# Editing a minibinder against a DinB superfamily protein

The target is a DinB superfamily protein from Sphingobacteriaceae.

Target sequence: MKNQYNELIQAFDGITNELLQLLHSLTEGQLNGVLIPGKWTPGQLGLHLYKAYAAIYILKGNTKPANRPIDQKVAKIKGVLLNFDNSYEAPVEVIPTGAPVQKRRLLKGLEERVVAYKEVLLHQDLAVICTDFAIPEYGEFTRLEWLWFDTYHTMRHVKQLKQMLQLAKED

Starting binder: SEEELEAFKDLAKSQIKADLDLDSFEELEKEFDKLLKSPDKKIRKKAIKEFLKWFAANFPSFLSDDPSN

Here is the predicted structure of the unmutated complex.
């Protein structure tokens, strides 16, 4: 059966599979190596995404029927997250120094999140407003809008990860 | 109950750091999960609200490309 959200399903599945494949391909040392001074390690980037996927609790939380186009805010979300003109330059005084991220635990957490997201994406009504959290100046998102947010956010950081890994090869 | 009050103190304690490492984030989720398994609907709703306070405080950082602002 065709799903009216096929574009979102394919985008989310594609980008999360790519994220997991990239992280899985790294050794523990590569995951925790500072590849670009002042930027996250691949492990910190993965942890950042894992924490952002806590939006799953908003997706599964309280909802109300949407009284507006369910994709109304998607263009603005896309414009913010896929605008790569915002600088990747690290401030000179900031060096990531966090504890090493254990590869097995990170991948397990991310994989469990992806499974939980797919359950919502494939089996829940996406045409509802999630009411537990409102983004300042942007308001409440529908489930559809949150899922696009997380998809574009993952796309932004997968691009960042691929760039840092490419630069590390050239060194 | 006293056990539930202690669980909320543990959840609040695990939220102290604004930028959690993996160990701290997993501890936050573990304490949150304890409260979500409560048979009391009011406890579960409170647990969700407390967890989302952490999410709200950290949301601006989710839009960042690195730990600096």
């Amino acid at each position: 059966m065709k799903n009216q959200y096929n574009e979102l399903i394919q985008a989310f599945d594609g980008i999360t599979n790519e994220l997991l494949q990239l992280l899985h391909s790294l050794t523990e040392g590569q995951l925790n190596g500072v590849l670009i001074p002042g930027k996250w390690t691949p492990g910190q980037l993965g942890l950042h995404l894992y924490k952002a996927y806590a939006a799953i609790y908003i997706l599964k939380g309280n909802t109300k029927p949407a009284n507006r186009p369910i994709d109304q805010k998607v263009a603005k979300i896309k414009g913010v997250l896929l605008n790569f003109d915002n600088s990747y330059e690290a401030p000179v005084e900031v060096i990531p120094t966090g504890a090493p991220v254990q590869k097995r635990r990170l991948l397990k957490g991310l994989e469990e999140r992806v499974v939980a997201y797919k359950e919502v994406l494939l089996h829940q009504d996406l045409a509802v407003i999630c009411t537990d959290f409102a983004i300042p100046e942007y308001g409440e998102f529908t489930r559809l809008e949150w899922l696009w947010f997380d998809t574009y956010h993952t796309m932004r950081h997968v691009k960042q990860l691929k760039q840092m890994l490419q630069l590390a090869k050239e060194d | 109950s006293e056990e539930e009050l202690e669980a909320f103190k543990d959840l609040a304690k695990s939220q102290i750091k604004a930028d959690l490492d993996l160990d701290s984030f997993e501890e936050l989720e573990k304490e949150f999960d304890k409260l979500l398994k409560s048979p009391d609907k009011k406890i579960r709703k409170k647990a969700i609200k407390e967890f989302l306070k952490w999410f709200a405080a950290n949301f601006p950082s989710f839009l960042s490309d690195d730990p600096s602002n």

All structures and binding effects described here are computed predictions, not laboratory measurements.

## Helix 2 and the C-terminal tail

Q: If D33E and S61L go into the binder, is the modelled complex more or less stable?

A: More stable. On binder helix 2, D33 has no lasting contact, whereas the longer E33 hydrogen-bonds to target Y57, and binder E29 now rests against the same ring. Position 61, on helix 3, only grazes target H48 before and after. The contacts point toward E33, but neither edit is tested alone. Both enter the template, meaning the best design so far.

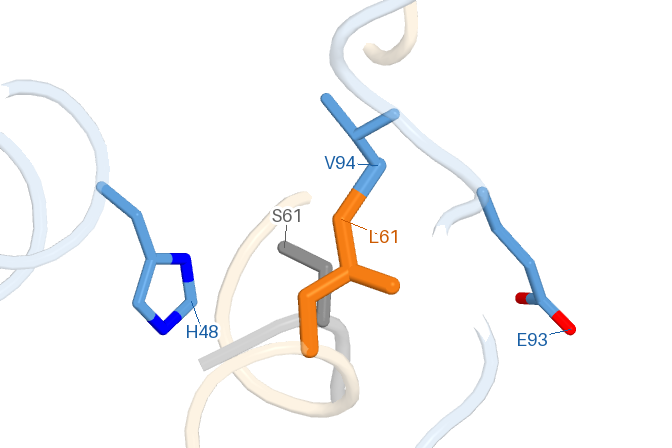
S61L near target H48, E93 and V94, with the old side chain gray, the new one orange and target residues blue. In every panel, a dashed line is a polar contact in that particular model; some don't hold up in repeat predictions, and the text doesn't count them.

Q: Assume D66G is introduced. Is binding predicted to drop?

A: No, it is predicted to rise. The template's D66, in the tail, has no steady partner. G66 forms a backbone-to-backbone hydrogen bond with target A90, while binder S64 bonds to the backbone of target Y88 and A90, and binder D65 to that of Y88. Glycine's flexibility may let the tail settle along this target loop. The template takes up G66.

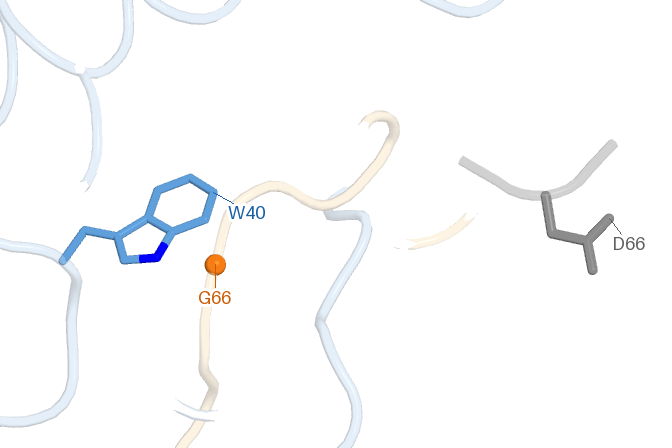
D66G near target W40, with the old binder laid onto the new pose.

Q: How does the E26Q mutant compare with the template in predicted affinity?

A: It matches closely. Binder E26 forms a salt bridge with target R105. Neutral Q26 hydrogen-bonds to that arginine and leans on target Y50, which may offset the missing charge and the loss of binder S64's hydrogen bonds. The template keeps E26.

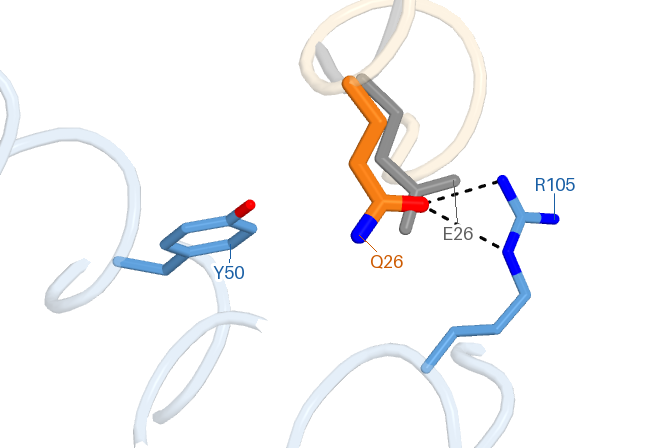
E26Q beside target Y50 and R105.

## Helix 3 and the nonpolar contacts

Q: With D19M, F32D and F62M in the binder, is the complex predicted to be more or less stable?

A: Much less stable. In the template, D19 pairs with the charge of target K51, F32 lies against target Y57, and F62 touches target K51 and A52 while its backbone bonds to target H48 and H153. The mutant cannot be placed reliably on the target, so its contacts are unknown. Removing a salt bridge and putting a charge at a packing site are both plausible costs. None of the edits is kept.

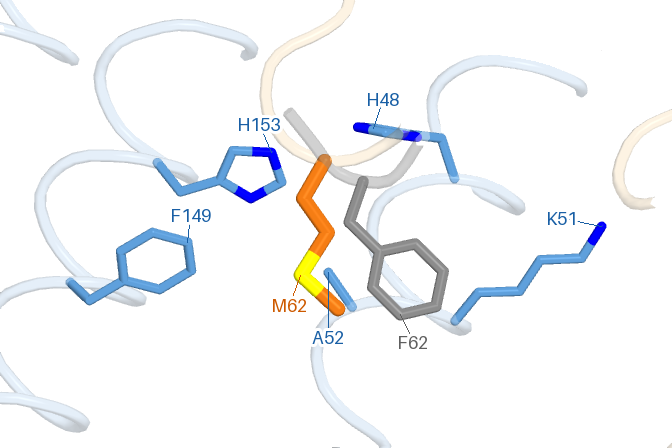
F62M among target H48, K51, A52, F149 and H153.

Q: Suppose the binder carries F55L. Is binding expected to weaken?

A: Yes, it is expected to weaken. Binder F55 fills a nonpolar patch made of target A54, A55, I58, F133 and W146. L55 reaches only I58, and neighbouring binder residues L52 and W54 also lose packing. Leucine is hydrophobic but probably too small to span this patch, so F55 stays.

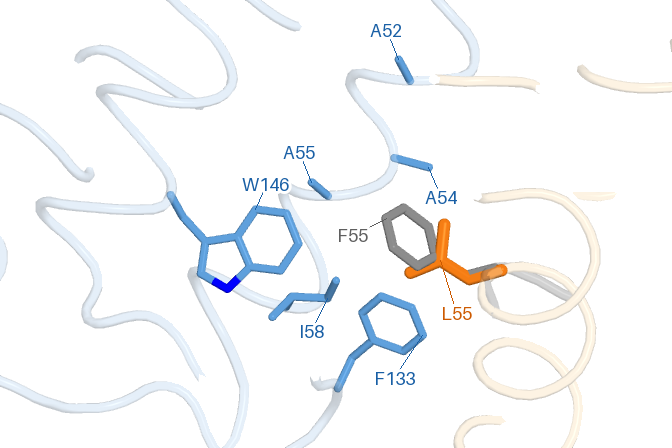
F55L among target A54, A55, I58, F133 and W146.

Q: Where does L63E stand against the template in computed affinity?

A: It falls short. Binder L63 sits against target F149, while E63 finds no lasting partner. The binder shifts, and its F59 loses target F133 and I135. A carboxylate seems a poor match for this aromatic surface, and L63 remains.

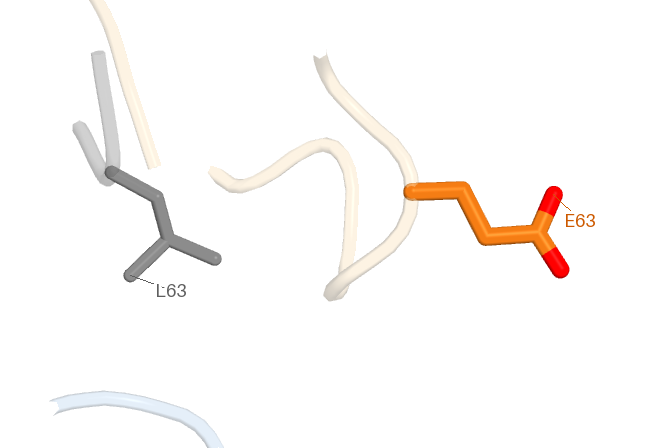
L63E with the old binder overlaid on the new pose and no target residue close enough to draw.

## The flanks of the interface

Q: Would L22D, E33R and S64E together make the modelled complex more or less stable?

A: Far less stable. Binder L22 nestles against target L47, Y50 and R105, but D22 retains only L47. R33 still hydrogen-bonds to target Y57, yet brings a positive charge close to target R113. E64 gives up serine's bonds to the target's Y88 and A90 backbone and merely skims the surface. Lost packing, repulsion and a looser tail could all contribute, and the edits are discarded.

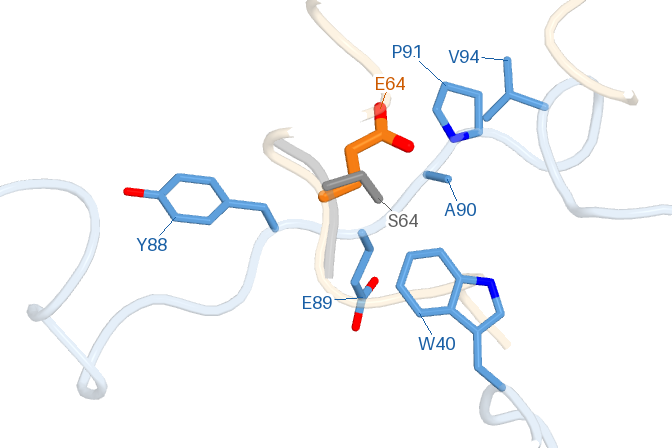
S64E near target W40, Y88, E89 and A90.

Q: Assume F32L and G66F are introduced. Does predicted binding drop?

A: Yes, it drops. L32 preserves the contact with target Y57. F66 leans on target K39, but glycine's backbone bond to target A90 disappears, as do binder S64's hydrogen bonds. A bulky residue may disturb the tail's shape, although the smaller side chain at 32 could matter too. The template is unchanged.

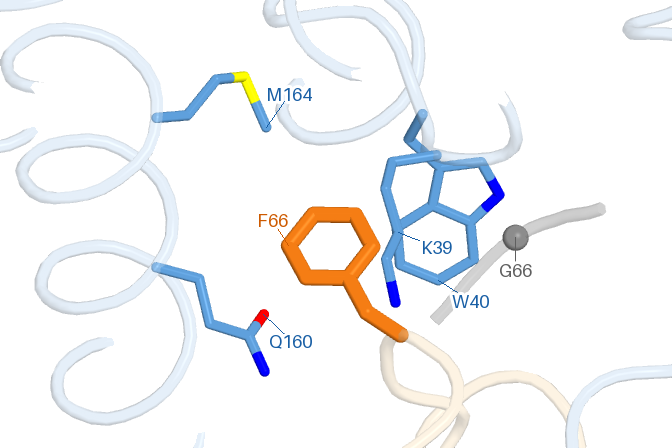
G66F near target K39, W40, Q160 and M164, with the old binder overlaid on the new pose.

Q: How does S68Y measure up to the template in predicted affinity?

A: It falls far short. Binder S68 touches target E89, whereas Y68 only brushes target Y88. The binder moves: its K41 and K45 find new partners, while E33, F51 and L52 lose packing. The large ring may not fit the tail's original position, though the local contacts hardly explain so large an effect. The edit is dropped.

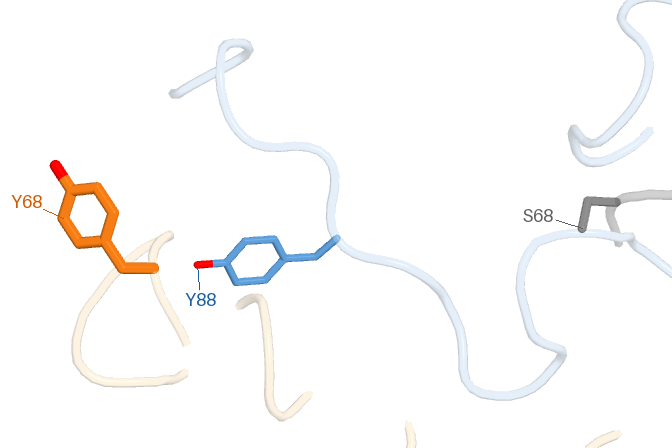
S68Y near target Y88, with the old binder superimposed on the new pose.

Q: If F32Q and S64G go in, is the computed complex more or less stable?

A: Much less stable, and no dependable binding arrangement emerges. The edits remove the ring that lies on target Y57 and the hydroxyl available to the backbone of target Y88 and A90. As in the F32D mutant, a polar residue at 32 accompanies an uncertain structure, but both mutants carry other edits. F32 and S64 stay.

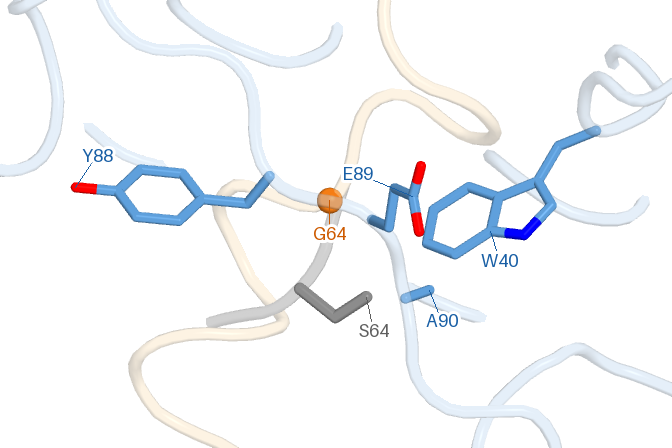
S64G near target W40, Y88, E89 and A90.

## The target's aromatic patch and histidines

Q: Suppose K45E, F59W and S68P are made together. Is binding predicted to drop?

A: No, it is predicted to rise. Binder W59 keeps phenylalanine's contacts with target F133, I135, W146 and F149, and its larger ring also reaches P136. P68 trades target E89 for A90 and V94, nonpolar partners that suit proline. Position 45 has no steady contact either way.

The gain cannot be assigned to one edit. It comes despite the loss of the hydrogen bonds from binder S64 and G66, so those appear dispensable. All three edits join the template.

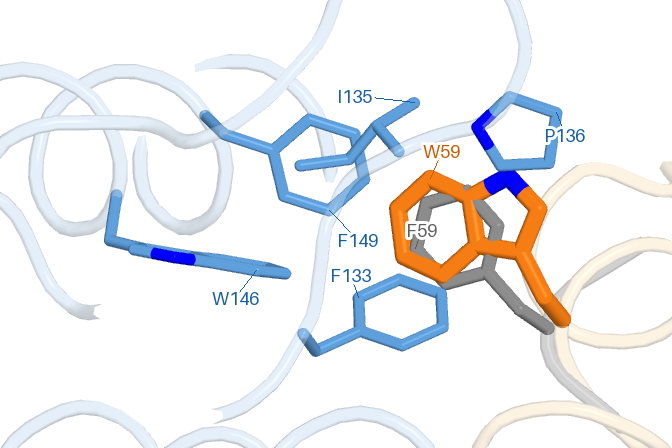
F59W against target F133, I135, P136, W146 and F149.

Q: How does a mutant with E33D and F62A compare with the template in modelled affinity?

A: It falls far below. D33 keeps the hydrogen bond to target Y57 but loses the packing. A62 no longer reaches target K51 and A52; it touches target H153, and its backbone bonds to H157 instead of H48 and H153. Binder W59 also loses target P136. Alanine may leave this site underfilled, although its effect is not separated from that of E33D. Neither is retained.

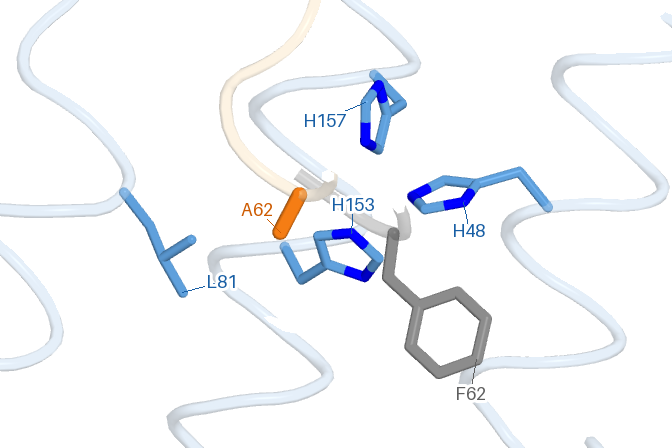
F62A near target H48, L81, H153 and H157, with the old binder laid onto the new pose.

Q: Would L20Q and A56F leave the predicted complex more or less stable?

A: Far less stable. Binder L20, in the loop before helix 2, tucks against target W40, Q44, L47 and H48, while polar Q20 scarcely reaches L47 and K51. A56 touches only target F133, but F56 spreads onto A52, A55, W146 and F149 too, and the binder shifts. The new ring may compete for surface already covered by binder F55 and W59. Either edit could be responsible, and both are set aside.

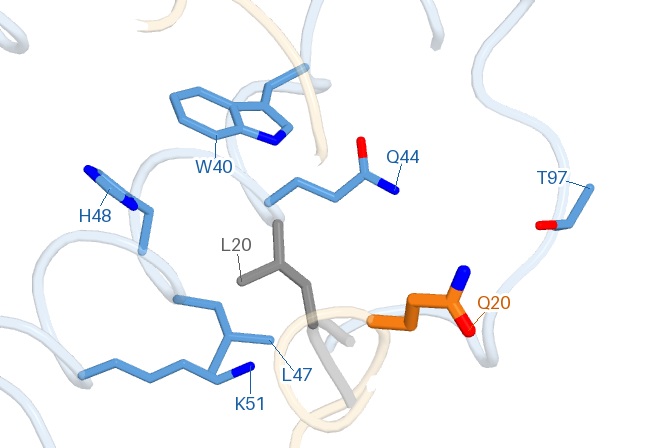
L20Q among target W40, Q44, L47, H48 and K51.

Q: Assume E33T is introduced. Is binding expected to fall?

A: No, it is expected to stay level. T33 loses the hydrogen bond to target Y57 but still rests on its ring, suggesting that packing can suffice here. The template keeps E33.

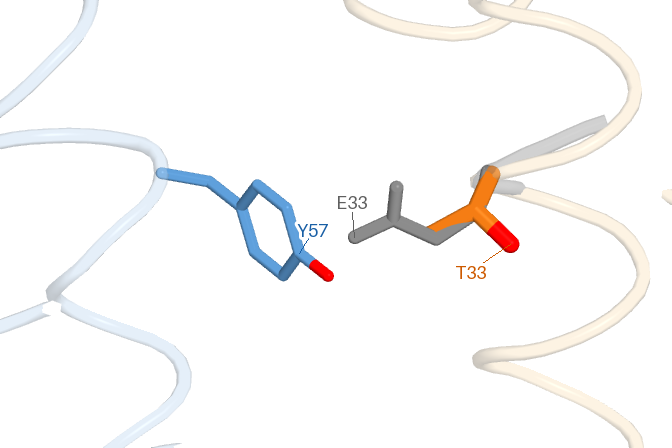
E33T beside target Y57.

Q: How does F62V compare with the template in predicted affinity?

A: The two are about equal. V62 preserves the backbone bonds to target H48 and H153 and the contact with A52, and touches target F149 in place of K51. An aromatic ring therefore seems unnecessary if a smaller hydrophobic side chain holds the backbone in place. F62 stays in the template.

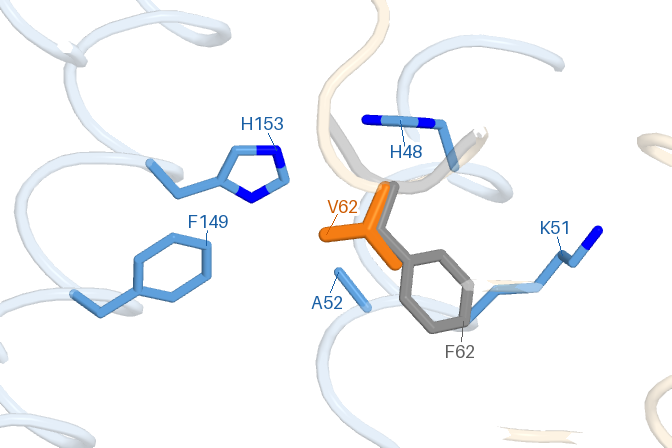
F62V among target H48, K51, A52, F149 and H153.

## In and around the binder's loops

Q: If L22Y goes into the binder, is the modelled complex more or less stable?

A: Much less stable. Y22, at the start of helix 2, keeps leucine's contacts with target L47, Y50 and R105 and adds a hydrogen bond to the R105 backbone. Elsewhere, binder K17 loses target E93. These contacts do not explain the large decline, though tyrosine may be too bulky here. L22 is retained.

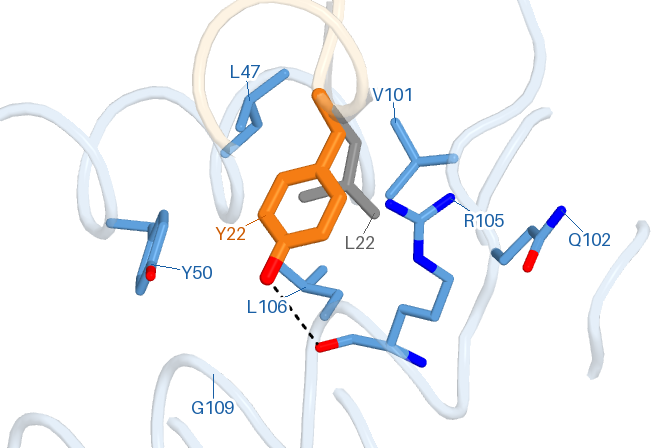
L22Y among target L47, Y50, R105 and L106.

Q: Suppose the binder carries A12V. Does computed binding drop?

A: No, it rises. Neither residue at this helix 1 position makes steady target contact, so the effect is presumably indirect. In the following loop, binder D19 gains a salt bridge and L20 a backbone hydrogen bond to target K51, and binder D21 meets target A99. Some contacts go, including binder L20's with target W40. Valine may adjust the binder's own packing and reposition the loop. V12 enters the template.

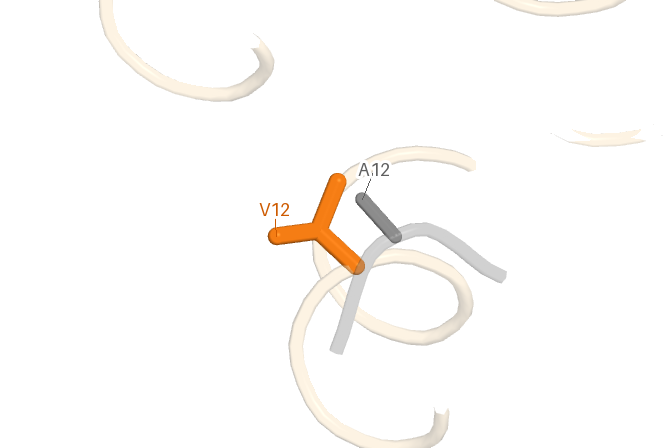
A12V, with no target residue near enough to be drawn.

Q: Where does D65P stand against the template in predicted affinity?

A: It falls short. Binder D65 forms a salt bridge with target R156, packs and hydrogen-bonds with target Y88, and bonds through its backbone to target Q160. P65 manages only a backbone bond to R156, and binder K17 and D19 lose their backbone pairing with target I95. Proline lacks both a charge and a backbone NH, which probably accounts for the local losses. D65 stays.

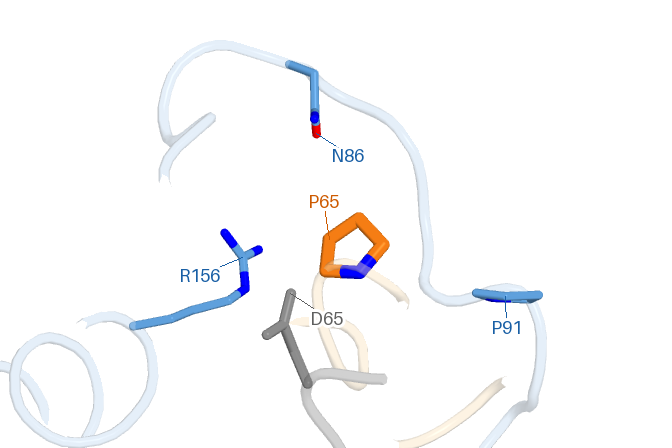
D65P near target N86, P91 and R156, with the old binder overlaid on the new pose.

## What this target wants from a binder

The best design carries A12V, D33E, K45E, F59W, S61L, D66G and S68P. It is predicted to bind far better than the starting binder, and its interface is modelled with confidence.

Final binder: SEEELEAFKDLVKSQIKADLDLDSFEELEKEFEKLLKSPDKKIREKAIKEFLKWFAANWPLFLSDGPPN

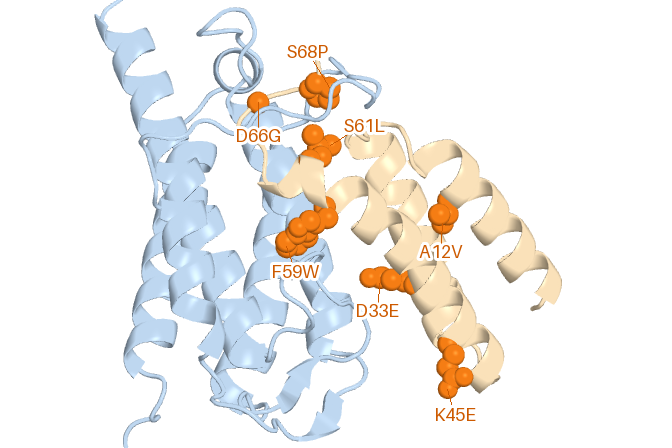
The final complex, with the target pale blue, the binder pale orange and side chains that differ from the start as orange spheres.

The predictions favor a hydrophobic face on binder helix 3: large aromatics at 55 and 59 against the target patch around F133 and W146, leucine at 63, and probably a small residue at 56. Position 62 accepts phenylalanine or valine, with its backbone bonded to target H48 and H153.

On helix 2, they favor leucine at 22, probably phenylalanine at 32, and glutamate or threonine at 33 against target Y57. Glutamate or glutamine at 26 can serve target R105. Valine is preferred at 12, with D19 in the following loop facing target K51. In the tail, the favored combination is aspartate at 65 for target R156, glycine at 66 and a compact residue such as proline at 68.

The predictions argue against tyrosine at 22 or 68, leucine at 55, glutamate at 63 and proline at 65. Polar residues at 20, 22 or 32, a positive charge at 33 and alanine at 62 also look risky, though that evidence comes only from combined edits.